User: The target is a DUF4252 domain-containing protein from Apibacter adventoris: MNRKCLLLTLFLLGFIISGYSQDKLFDKFAHKNEVTSISVSKFLLKMIPDFDKQGIYISKVSDKIESAQMLYTSDKSLAKRMKKQTNKYATNKDYEAVFNRTHDTFSPSTFIKKDPDNKQYIDQTILFFDKGNHFFLIRIDGDNLTLEDVKNLLNK

The starting design is a minibinder: MSEEEVIEIKEELIEEMKEEGVETAEEQIKFLKEIRDNSKTSSKTKQVANLLLFAIPLSVINSN

Structure prediction before any mutation:
């Protein structure tokens, strides 16, 4: 048995166990040539300019956000697949749809995963939206986010 | 990493893009991805490249 093969196997198992498997939806698309994948830590999220022009108001909840990942593409066919897989993933997991009808020009598909130990709090928010040829799939990992916080993220 | 280090690296990346004639958002995304994906790029520079890569595509939505 080759020692190098054993080390690679242990590395891959460690990666999967330590968090890679939590985001199978994002991992499906993150490595495609047509996709720009960006992961941002809590520290850097606090330094991103206010996205109120884009309709996502991260500054309102940034102290509760632990990390974010964005998948961006301008490929319409791929984006259609991403949207379909997002809806399928949310249906097959412990996610709930959130409907925000107060934003006339910006209405992202929004799904939340509640904290299993404290259902008033939200562990993760997934956003899918488009403007023109620009398609975005965003995951926001939080701690002690409330539904009101998620609605504030999406409203002025 | 300190806020001063983030600002310094951000300004260096922006200046390098200016010097290389990288002007459009698409060109900037390509340039920053190449920096981020280069194994010789420092961890700090990769993190700042990700900050810019997070912001640039979203700004295209509002550029009119």

How does it sit?

Advisor: Its third helix lays F54, P57 and I61 along the target's strands, against I38, V40, A68, M70, F129 and F136. Its first helix meets target F43 and M47, while binder R36 and N50 hydrogen-bond to the backbone of target S37 and S39. Every structure and binding outcome here is computed, with nothing measured.

User: What about changing the binder's E to Q at position 3, Q to E at 47 and L to R at 51?

Advisor: E3 touches target F43 and M47, Q47 grazes L44, and L51 contacts I48. The variant ranks worse, with no reliable placement. Arginine may suit that nonpolar patch poorly.

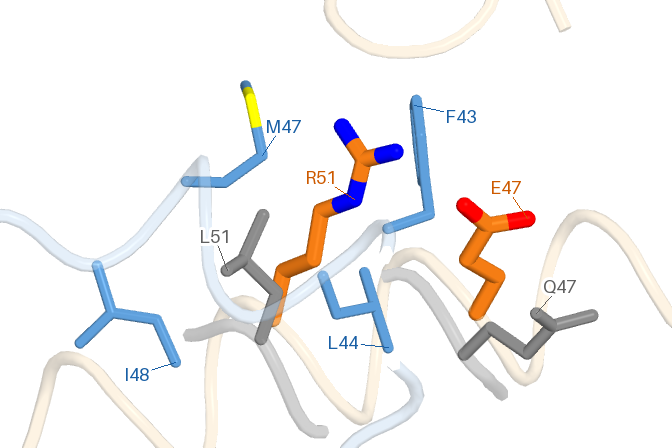
L to R at 51 and Q to E at 47 near target L44 and I48, with old side chains gray, new ones orange and target residues blue. In every panel, a dashed line is a polar contact in that particular model; a bond that most other predictions lack is treated as absent in the text.

User: D to A at position 37, L to K at 58 and N to G at 62?

Advisor: None has a consistent partner, yet the variant underperforms in silico. Its pose is uncertain, leaving the cause unexplained.

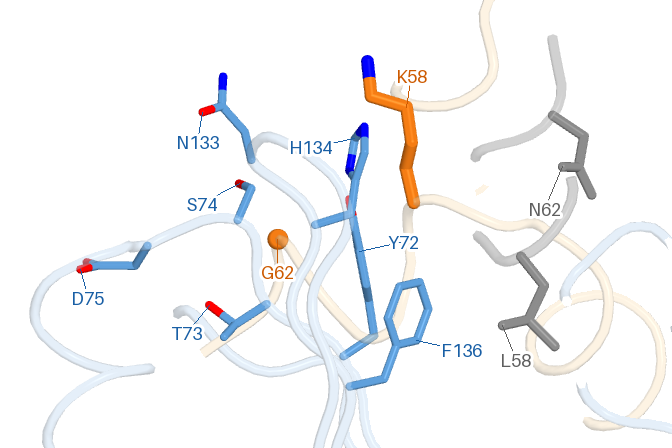
L to K at 58 and N to G at 62, overlaid on the earlier pose near target Y72, H134 and F136.

User: E to M at position 3 and I to Q at 61?

Advisor: E3 meets target F43 and M47; I61 meets F129. The pair is predicted to weaken binding. No dependable pose emerges, though polar glutamine plausibly fits F129 badly.

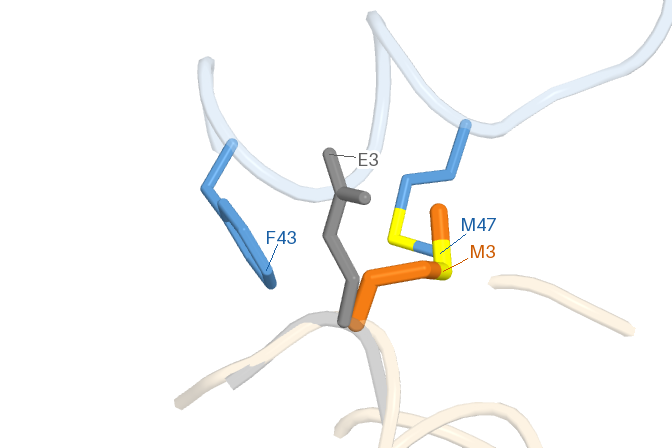
E to M at 3, overlaid on the earlier pose beside target F43 and M47.

User: E to M at position 26 and P to L at 57?

Advisor: E26 has no stable contact; P57 rests on target M70 and F136. This is predicted to boost binding greatly and becomes the incumbent, the best design so far. Binder M26 reaches target H134, L57 adds Y72, and the binder's tail hydrogen-bonds to K131. Leucine probably fills more space and regularizes the helix, though neither substitution is isolated.

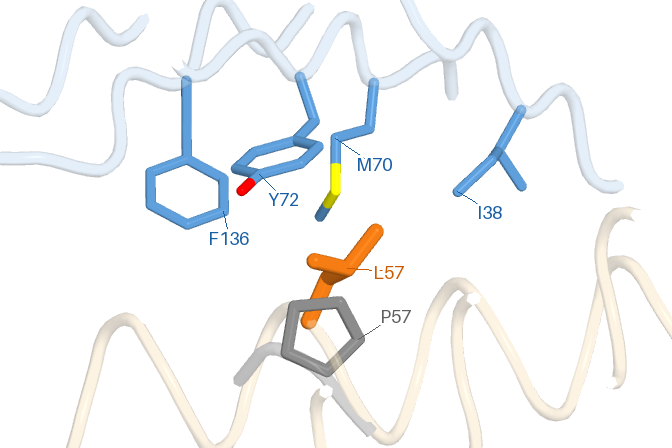
P to L at 57 among target M70, Y72 and F136, with the old binder overlaid on the new pose.

User: S to T at position 2, L to M at 53 and S to K at 59?

Advisor: S2 brushes target F43, L53 contacts I38, and S59 lacks a regular partner. The variant outperforms the incumbent in silico, and all three carry forward. T2 and M53 keep those contacts, while K59 forms a possibly helpful salt bridge with target D52.

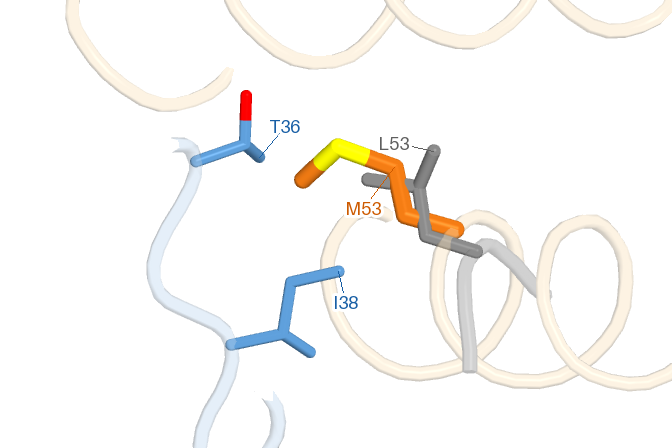
L to M at 53 beside target T36 and I38.

User: M to D at position 26, L to M at 58 and I to V at 61?

Advisor: M26 touches target Y72 and H134, L58 now touches I58 and M70, and I61 meets F129, F136 and K131. The ranking is about level, so the incumbent stays. D26 hydrogen-bonds to target H134, M58 retains M70, and V61 keeps its partners, suggesting a smaller hydrophobe suffices there.

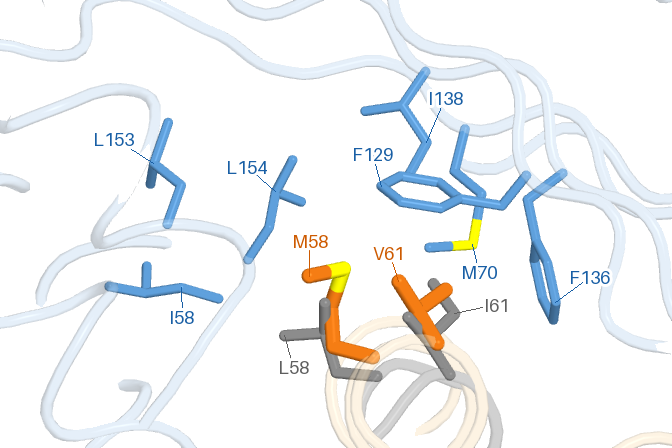
I to V at 61 and L to M at 58 near target M70, F129 and F136.

User: V to M at position 6, M to R at 26 and L to I at 57?

Advisor: V6 contacts target F43, L44, M47 and F51; M26 and L57 share Y72. The set ranks far worse. M6 retains only target M47, R26 merely skims its neighbors, and I57 trades Y72 for I38. Side-chain shape probably matters alongside hydrophobicity.

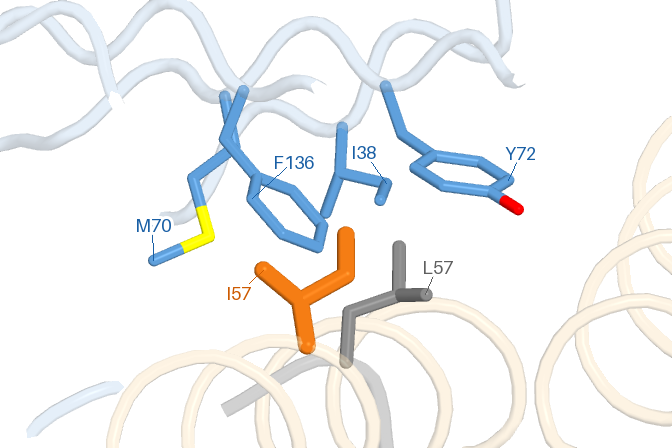
L to I at 57 among target I38, M70, Y72 and F136.

User: E to T at position 3 and N to Q at 62?

Advisor: E3 lies against target F43 and M47, and N62 now against K156. This is computed to be highly unfavorable. Q62 gains hydrogen bonds to the backbone of target Y57 and L153, but T3 loses F43, and binder V60 leaves H134 and F136. Lost packing may outweigh the new bonds.

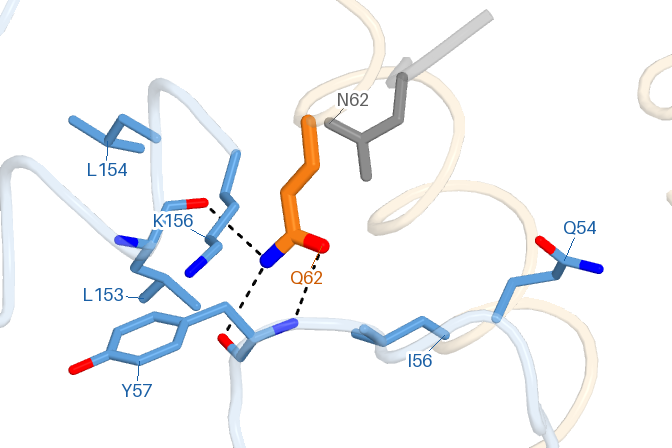
N to Q at 62 near target Y57, L153 and K156.

User: M to F at position 1 and I to V at 7?

Advisor: M1 grazes target F43 and L44; I7 contacts M47. The pair is predicted to diminish binding. F1 settles on target F43, but the shorter V7 hardly reaches M47, perhaps loosening the first helix.

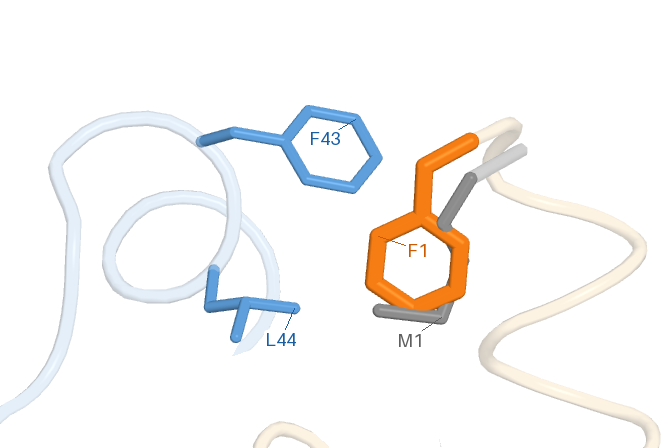
M to F at 1 beside target F43 and L44.

User: M to E at position 26 and N to D at 50?

Advisor: M26 meets target Y72 and H134; N50 touches I38 and bonds to the backbone of S39. Predicted binding is essentially unchanged, and the incumbent remains. D50 preserves those contacts and E26 keeps target H134. Since glutamate returns harmlessly, L57 probably drives the earlier gain.

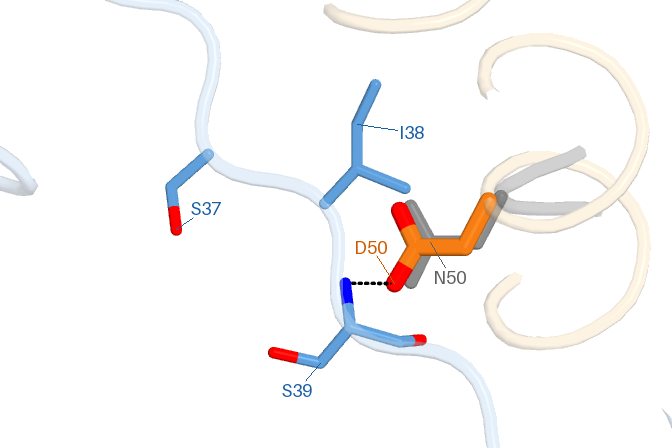
N to D at 50 beside target I38 and S39.

User: R to F at position 36, M to L at 53 and N to G at 62?

Advisor: R36 bonds to the backbone of target S37, M53 touches I38, and N62 touches K156. The variant underperforms badly in silico. The pose moves: F36 lies on target T36, L53 retains I38, and G62 bonds to N155. Phenylalanine cannot replace arginine's hydrogen bond, which may contribute.

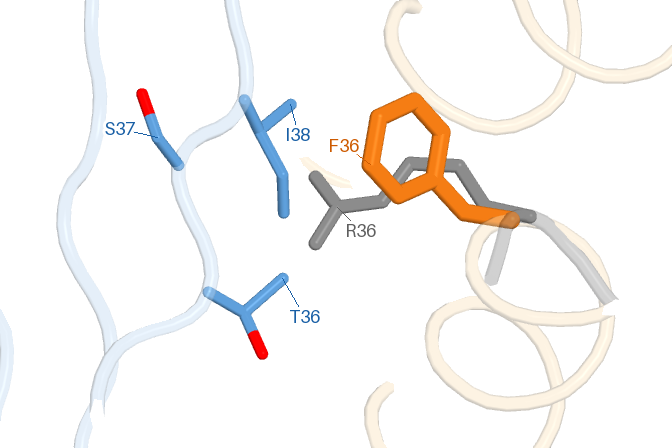
R to F at 36 near target T36 and S37, with the old binder overlaid on the new pose.

User: A to E at position 55, L to Q at 58 and N to G at 62?

Advisor: A55 skims target F51 and D52, L58 contacts I58 and M70, and N62 contacts K156. This is predicted to strengthen binding and becomes the incumbent. E55 reaches target I48, Q58 meets F51 and bonds to the backbone of I56, and G62 brushes K53 through G55. Binder K59 and I61 also engage this target loop, whose closer fit may explain the gain.

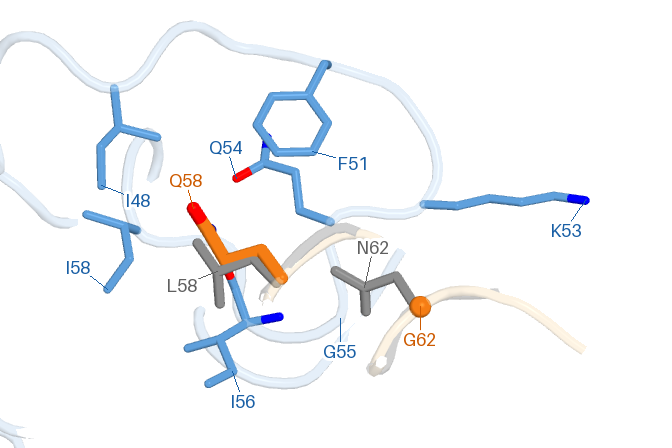
L to Q at 58 and N to G at 62 beside target F51, G55 and I56.

User: M to V at position 26 and K to V at 59?

Advisor: M26 contacts target Y72 and H134; K59 now rests on F51. The variant ranks about equally and is not kept. V26 makes only glancing contact and V59 retains target F51, so lysine's charge seems dispensable here.

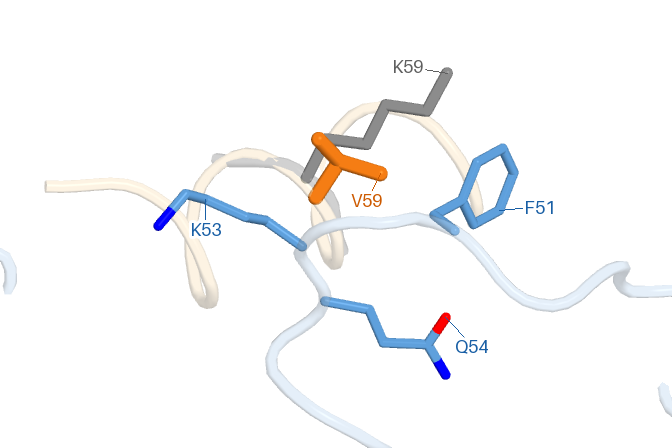
K to V at 59 beside target F51.

User: K to E at position 59 and I to N at 61?

Advisor: K59 touches target F51; I61 contacts G55, I56, F129 and F136 and bonds to K131. The pair is predicted to weaken binding sharply. E59 scarcely reaches target F51, and N61 loses G55 and I56. Asparagine probably suits these nonpolar surroundings poorly.

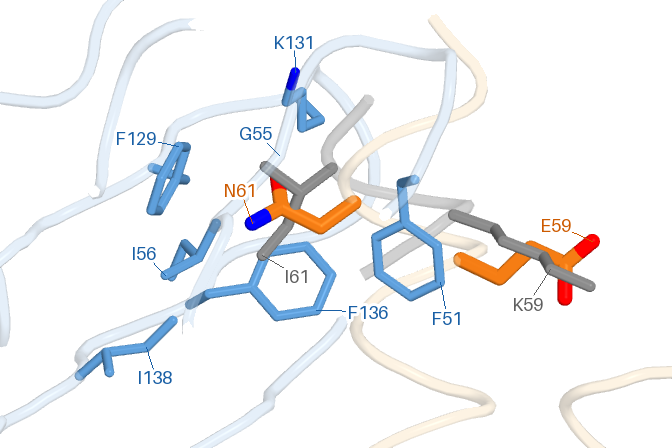
I to N at 61 and K to E at 59 near target F51, I56, F129 and F136.

User: R to K at position 36, N to D at 50 and M to L at 53?

Advisor: R36 and N50 bond to the backbone of target S37 and S39; M53 touches I38. The set ranks much worse. These contacts survive and L53 adds target T36, while the first helix loses packing on F43 and M47. The cause is unclear, although both steep declines involving position 36 also restore L53.

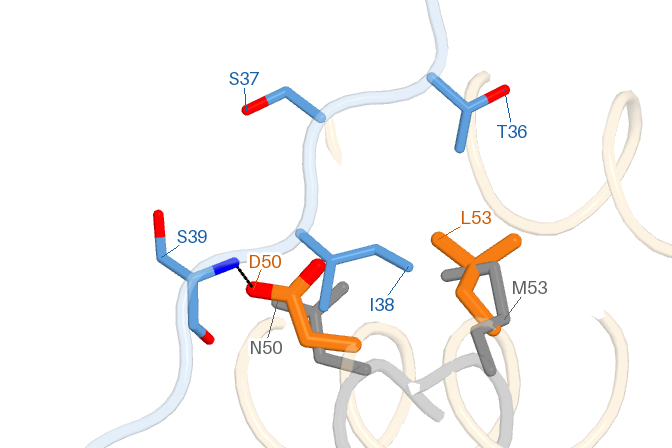
N to D at 50 and M to L at 53 along target T36 through S39.

User: V to I at position 6, L to A at 51 and Q to W at 58?

Advisor: V6 contacts target F43, L44 and M47, L51 contacts L44 and I48, and Q58 meets F51 and bonds to I56. This is computed to be unfavorable. I6 keeps its partners, but A51 loses target I48, and W58 swaps the hydrogen bond for packing. Either loss could matter.

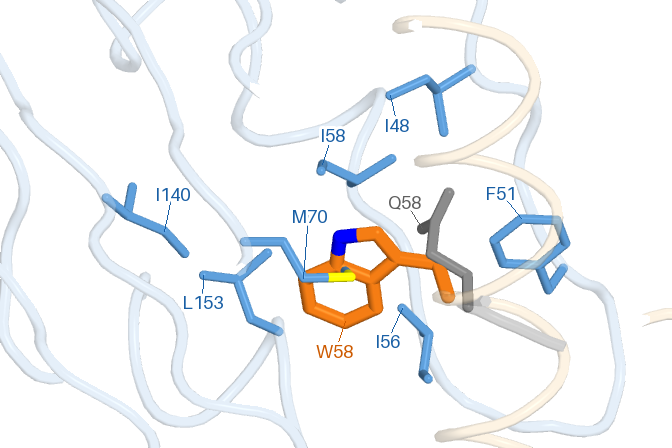
Q to W at 58 among target F51, I56 and I58.

User: Which design ranks best overall?

Advisor: The incumbent carrying T2, M26, M53, E55, L57, Q58, K59 and G62 ranks far better than the start, with a confidently predicted interface: MTEEEVIEIKEELIEEMKEEGVETAMEQIKFLKEIRDNSKTSSKTKQVANLLMFEILQKVIGSN

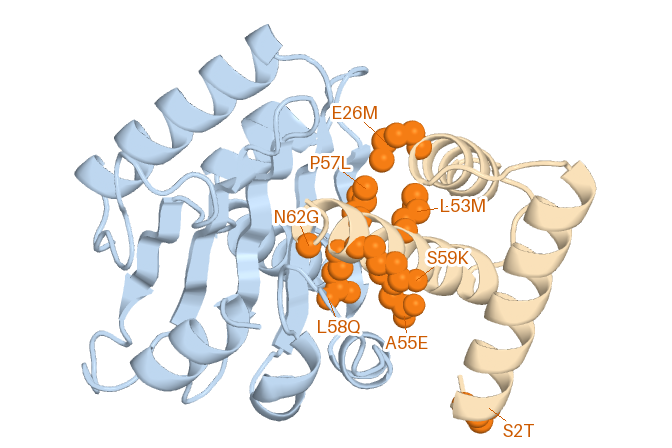
The final complex, with the target pale blue, the binder pale orange and substituted side chains as orange spheres.

User: What does this target want from a binder?

Advisor: The predictions favor a hydrophobic helix face across its strands: binder M53 on target I38, F54 on V40, A68 and M70, L57 on M70, Y72 and F136, and isoleucine or valine at 61 on F129. Binder E3, V6, I7 and L51 cover the target's F43–I48 patch, while R36, N50 and Q58 hydrogen-bond to its backbone. Position 26 tolerates several side chains.

Because substitutions come in groups, the cautions are tentative: avoid proline or isoleucine at 57, polar residues at 61, and replacing E3, R36, L51 or M53.